Biochemist: The target is a bacterial glutaredoxin, from a family of small thiol redox proteins. Its sequence: MIELYLSEHCPYCVKVRNAMEEMQIPYVLRPVIVRSETPIALELKGRGGKAQVPYLVDPDRNVEMYESDDIIDYVRKHSDALLSE

Our starting antibody Fv: VH: EVQLQESGPSLVKPSQTLSLTCSVTGDTARYMIWSWIRKFPGNKLEYMGYIKRSGETGYHPSLKSRISITRDTSKNQHYLQLSSVTTEDTATYYCANRTGVYWGEGTLVTVSA VL: DIVLTQSPATLSVTPGDSVSLSCRASQSILTLLHWYQQKSHESPRLLIKYASTRLSGIPSRFSGSGSGTDFTLSINSVETEDFGMYFCQQAYGAIWTFGGGTKLEIK

Where is the site?

Structural biologist: It spans helices, strands and adjoining loops. Every structure and binding outcome here is computed, not measured. Numbering is sequential along each chain. HC and LC mark the binder's heavy and light chains; unmarked residues are the target's.

Biochemist: Say we introduce HC p.Arg53Val + HC p.Arg98Asn. Gain, loss, or no real change?

Structural biologist: A large predicted loss. HC Arg53 forms a salt bridge with Asp70, and HC Arg98 hydrogen-bonds to the Gly46 and Arg47 backbone. The candidate has no reliable pose, so neither replacement can be singled out.

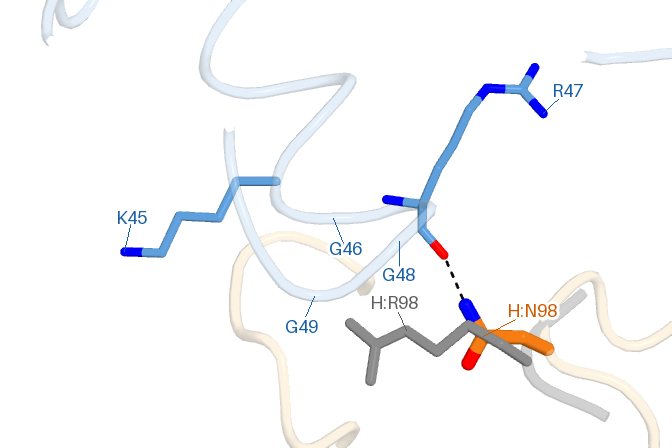
HC p.Arg98Asn near Gly46 and Arg47, with the old side chain gray, the new orange and the target blue. Only one of the repeated predictions is pictured each time, with dashes for its possible hydrogen bonds; the text counts only contacts that most of the models share.

Biochemist: Characterise the effect of HC p.Glu56Tyr.

Structural biologist: Strongly unfavourable, as modelled. HC Glu56 pairs with Lys50, and the candidate cannot be placed confidently. A neutral ring probably cannot substitute for that charge.

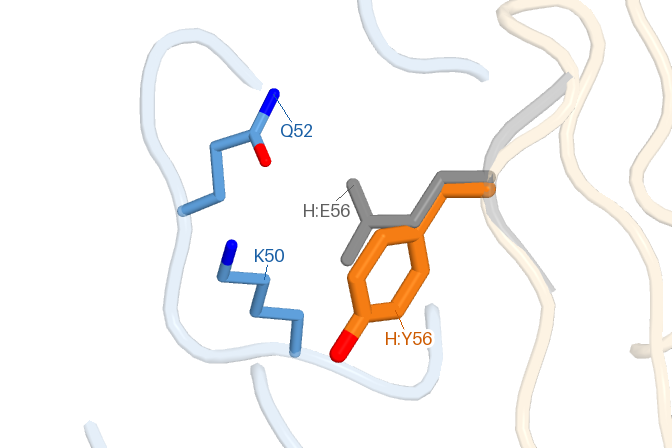
HC p.Glu56Tyr near Lys50 and Gln52.

Biochemist: Is HC p.Asp27Ser + LC p.Leu32Asn worth synthesizing for tighter binding?

Structural biologist: No, it is predicted to bind worse. HC position 27 makes no steady contact either way. LC Leu32 rests against Leu42 and Glu43, whereas asparagine only grazes Glu43, so I suspect lost hydrophobic packing.

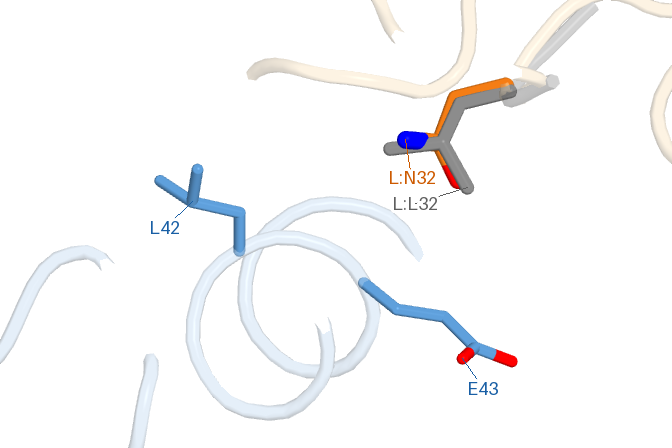
LC p.Leu32Asn beside Leu42 and Glu43.

Biochemist: Might LC p.Tyr92Leu make this a weaker binder?

Structural biologist: Stronger, in fact, by prediction, and it becomes the incumbent, our best so far. Both side chains lie against Leu42, so the contacts don't explain the gain.

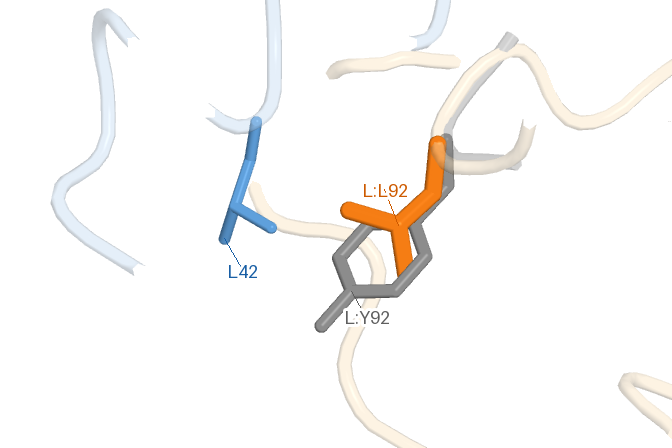
LC p.Tyr92Leu beside Leu42.

Biochemist: What does HC p.Tyr31Ile + HC p.Arg98Glu do?

Structural biologist: It sharply weakens predicted binding, leaving no trustworthy pose. HC Tyr31 covers Met65, Asp70 and Tyr74 and hydrogen-bonds to Asp73. Isoleucine lacks its ring and hydroxyl, while glutamate cannot donate HC Arg98's hydrogen bonds. Either could be responsible.

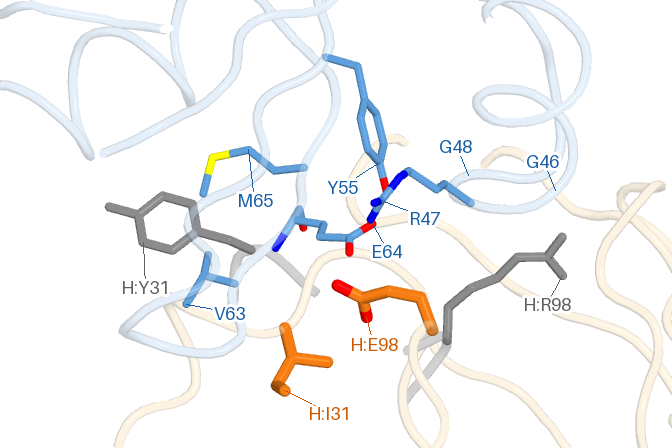
HC p.Tyr31Ile + HC p.Arg98Glu laid onto the incumbent's pose, near Gly46, Arg47 and Met65.

Biochemist: Say we try HC p.Arg53Val + HC p.Thr99Asn. Gain, loss, or neither?

Structural biologist: A predicted gain, and the new incumbent. HC Val53 gives up the Asp70 salt bridge, but HC position 99 trades packing on Glu64 for a hydrogen bond to the Asn62 backbone. HC Arg98 also settles against Gly48. Evidently that bridge is dispensable here, which casts suspicion on HC Asn98 in the first candidate.

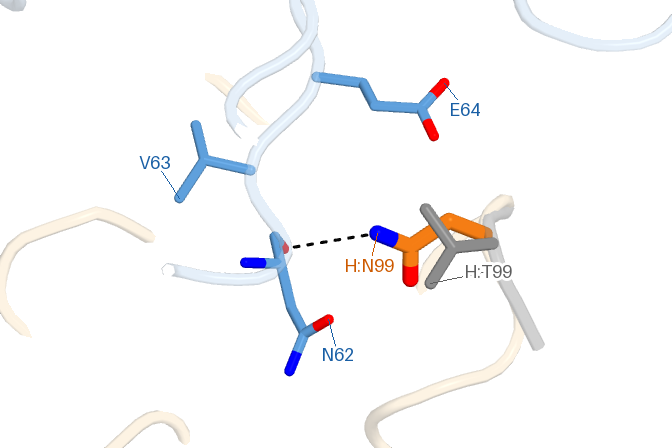
HC p.Thr99Asn beside Asn62 and Glu64.

Biochemist: How would you characterise HC p.Tyr31Asn + LC p.Tyr50Gln?

Structural biologist: Very unfavourable in the prediction, with no dependable pose. It removes both HC Tyr31's broad contact and LC Tyr50's packing and hydrogen bond with Arg47. Small amides may cover these surfaces poorly.

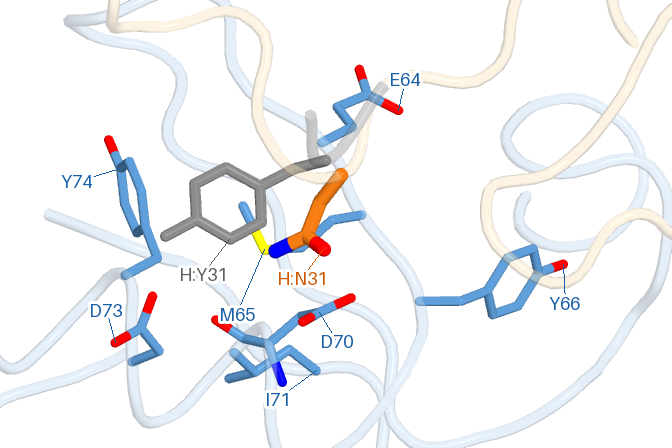
HC p.Tyr31Asn laid onto the incumbent's pose, near Met65, Asp73 and Tyr74.

Biochemist: Is HC p.Met32Tyr + HC p.Val53Arg worth making?

Structural biologist: No, expected binding is worse. HC Met32 only brushes Asn62; tyrosine bonds to its backbone and touches Val63, while HC Arg53 restores the Asp70 salt bridge. These added contacts don't explain the loss.

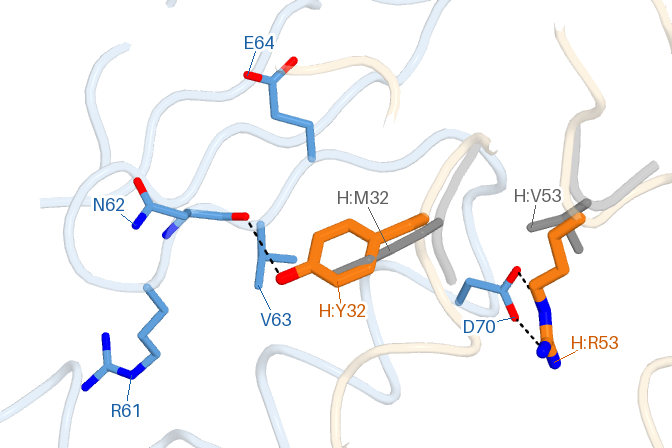
HC p.Met32Tyr + HC p.Val53Arg near Asn62, Val63 and Asp70.

Biochemist: I wonder whether HC p.Ile33Pro + LC p.Lys49Asn + LC p.Tyr50Arg weakens binding.

Structural biologist: Yes, greatly, by prediction, and the pose is uncertain. HC Ile33 sits against Gly48 and Tyr66, while framework residue LC Lys49 hardly reaches Asn62. Proline might distort CDR-H1, or LC Arg50 might repel Arg47, the tyrosine's partner.

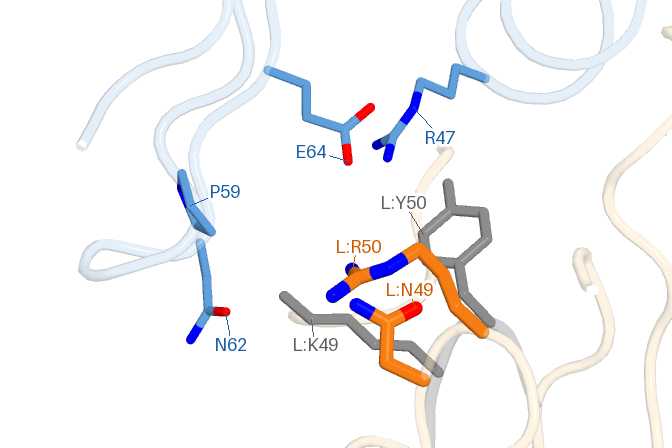
LC p.Lys49Asn + LC p.Tyr50Arg laid onto the incumbent's pose, near Arg47 and Asn62.

Biochemist: What does HC p.Met32Tyr + LC p.Tyr50Asn do to binding?

Structural biologist: It greatly weakens it in the model. HC Tyr32 again engages Asn62 and Val63, but LC Asn50 merely skims Glu43 and Arg47, losing the hydrogen bond. That may contribute, although both candidates carrying HC Tyr32 fare worse.

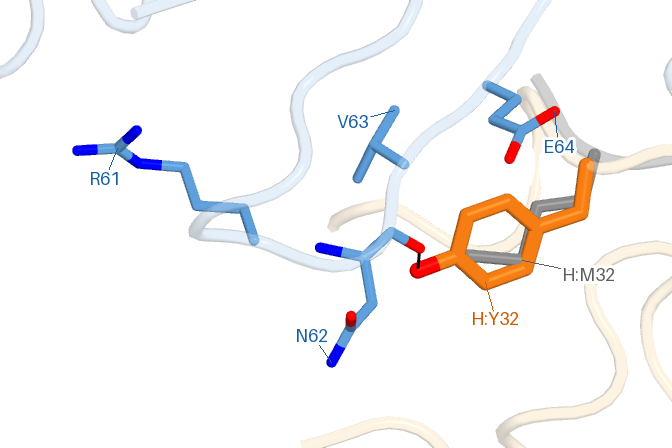
HC p.Met32Tyr beside Asn62 and Val63.

Biochemist: Suppose we make HC p.Asn99Ser + HC p.Val101Leu. Gain, loss, or no change?

Structural biologist: A large computed loss, without a credible pose. Both original CDR-H3 residues meet Asn62. Serine may be too short for the hydrogen bond, or leucine too bulky for valine's place.

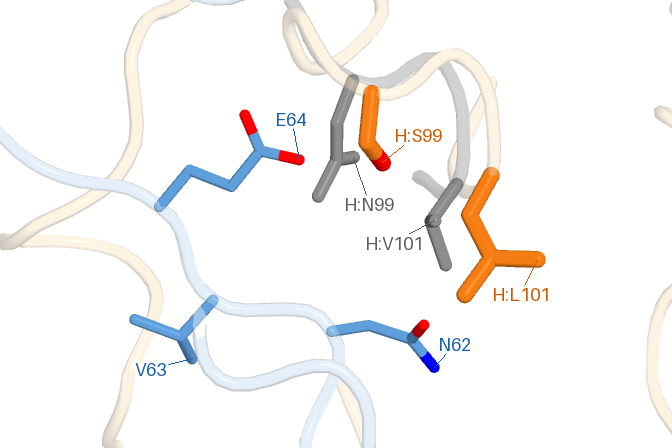
HC p.Asn99Ser + HC p.Val101Leu near Asn62 and Glu64.

Biochemist: Characterise HC p.Arg30Asn + HC p.Tyr31His + HC p.Tyr102Gln.

Structural biologist: Predicted binding suffers badly. HC Asn30 loses the Asp73 salt bridge, along with a like-charge approach to Lys77. HC His31 keeps only Met65, and HC position 102 stays marginal near Asn62. Extra light-chain packing on Leu42 and Glu43 apparently cannot compensate for the thinner CDR-H1 contact.

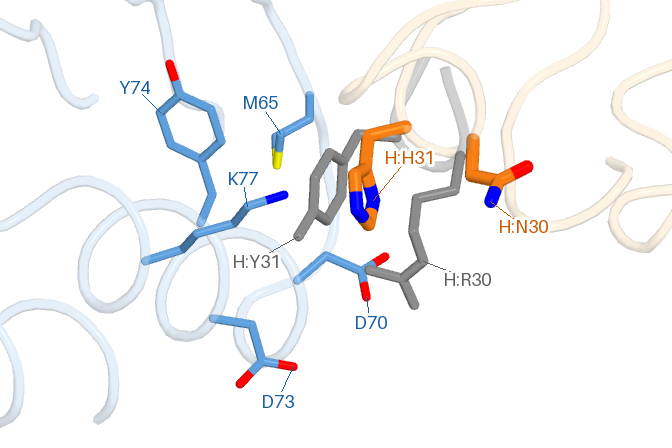
HC p.Arg30Asn + HC p.Tyr31His near Met65, Asp73 and Tyr74.

Biochemist: Would HC p.Lys52Asn be worth synthesizing?

Structural biologist: Likely yes: predicted binding improves, making it the incumbent. Asparagine drops lysine's hydrogen bond to Gln52 and scarcely meets Tyr66, but CDR-H1 contacts shift. HC Tyr31 leaves Asp70, reaches Val63 and forms a backbone-to-backbone hydrogen bond with Glu64. HC Thr28 moves from Val63 to Arg61, and HC Arg30 loses its Asp73 bridge. The shorter side chain perhaps lets that loop seat better.

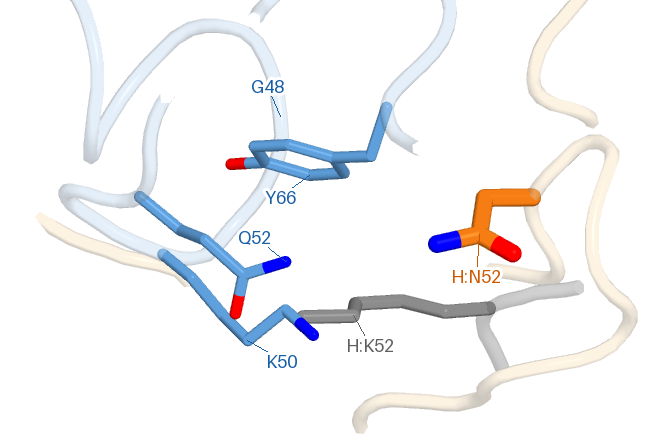
HC p.Lys52Asn near Gln52 and Tyr66.

Biochemist: Could you tell me whether HC p.Asn99Ala gives a weaker binder?

Structural biologist: Yes, weaker in the prediction. Alanine cannot hydrogen-bond to Asn62 and just grazes Glu64. This single replacement supports a real role for the amide.

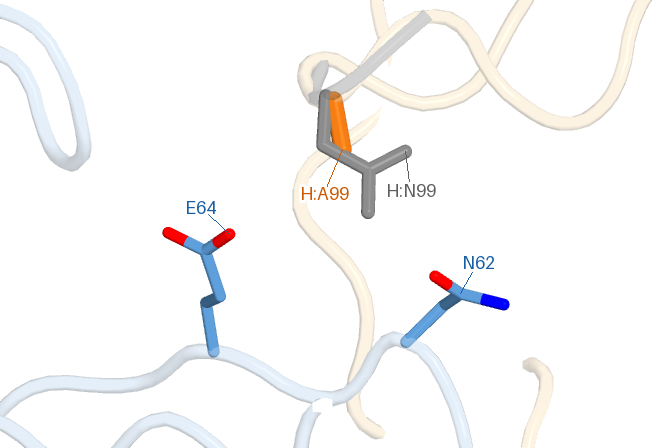
HC p.Asn99Ala near Asn62 and Glu64.

Biochemist: What does HC p.Val53Phe + LC p.Tyr50Asn do?

Structural biologist: Predicted binding holds about steady, so the incumbent stays. HC Phe53 keeps valine's current Met65 contact and adds Asp70. LC Asn50 lets go of Glu43 and Arg47, while the HC Tyr31 bond to Glu64 and LC Leu32 packing on Leu42 disappear. Gains may offset losses, but LC Tyr50 is apparently not indispensable.

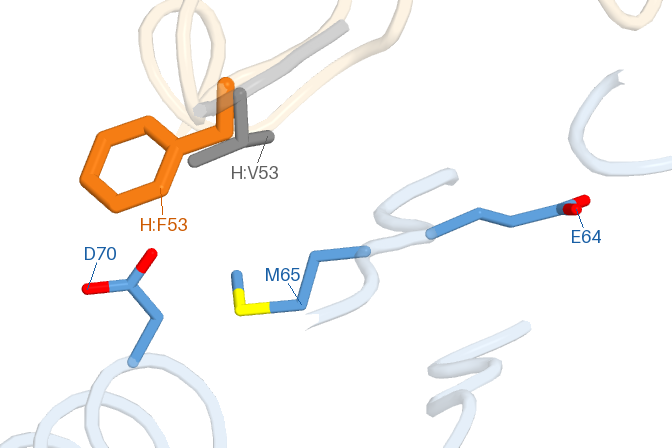
HC p.Val53Phe beside Met65 and Asp70.

Biochemist: Say we introduce HC p.Thr28Trp + LC p.Gly93Ser + LC p.Trp96Phe. Gain, loss, or neither?

Structural biologist: A predicted gain, and a new incumbent. HC Trp28 extends threonine's Arg61 contact across Val63, Tyr74 and His78, and HC Tyr31 gains a hydrogen bond to His78. LC position 93 remains peripheral near Gly46, while LC Phe96 packs against Gly46 where tryptophan bonded to its backbone. The broad indole is a plausible contributor, though no replacement is isolated.

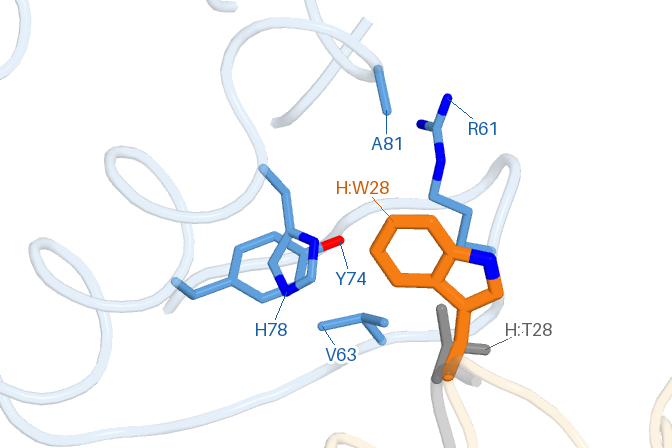
HC p.Thr28Trp among Arg61, Val63, Tyr74 and His78.

Biochemist: Which design is best overall?

Structural biologist: That one, with a confident modelled interface and far better predicted binding than the start. It carries HC Trp28, HC Asn52, HC Val53, HC Asn99, LC Leu92, LC Ser93 and LC Phe96.

Its sequence: VH: EVQLQESGPSLVKPSQTLSLTCSVTGDWARYMIWSWIRKFPGNKLEYMGYINVSGETGYHPSLKSRISITRDTSKNQHYLQLSSVTTEDTATYYCANRNGVYWGEGTLVTVSA VL: DIVLTQSPATLSVTPGDSVSLSCRASQSILTLLHWYQQKSHESPRLLIKYASTRLSGIPSRFSGSGSGTDFTLSINSVETEDFGMYFCQQALSAIFTFGGGTKLEIK

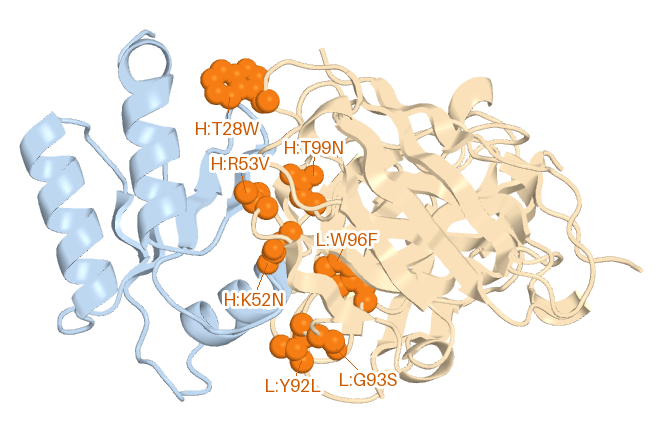
The final complex, target pale blue and binder pale orange, with side chains that differ from the start as orange spheres.

Biochemist: So what does this target want?

Structural biologist: The predictions favour aromatic rings at HC positions 28 and 31, covering the patch around Val63, Met65, Tyr74 and His78. They favour HC Asn99 bonding to Asn62, HC Glu56 pairing with Lys50, and the short HC Asn52. Leu42 appears to suit leucines at LC positions 32 and 92. HC Arg98 is worth keeping against the Gly46 and Arg47 backbone, although it is only ever replaced alongside other residues.

They disfavour tyrosine at HC position 56 and alanine at HC position 99 and, less certainly, smaller residues at HC position 31, tyrosine at HC position 32 and asparagine at LC position 32. Extra contacts alone are a poor guide: the best design does without the starting salt bridges to Asp70 and Asp73.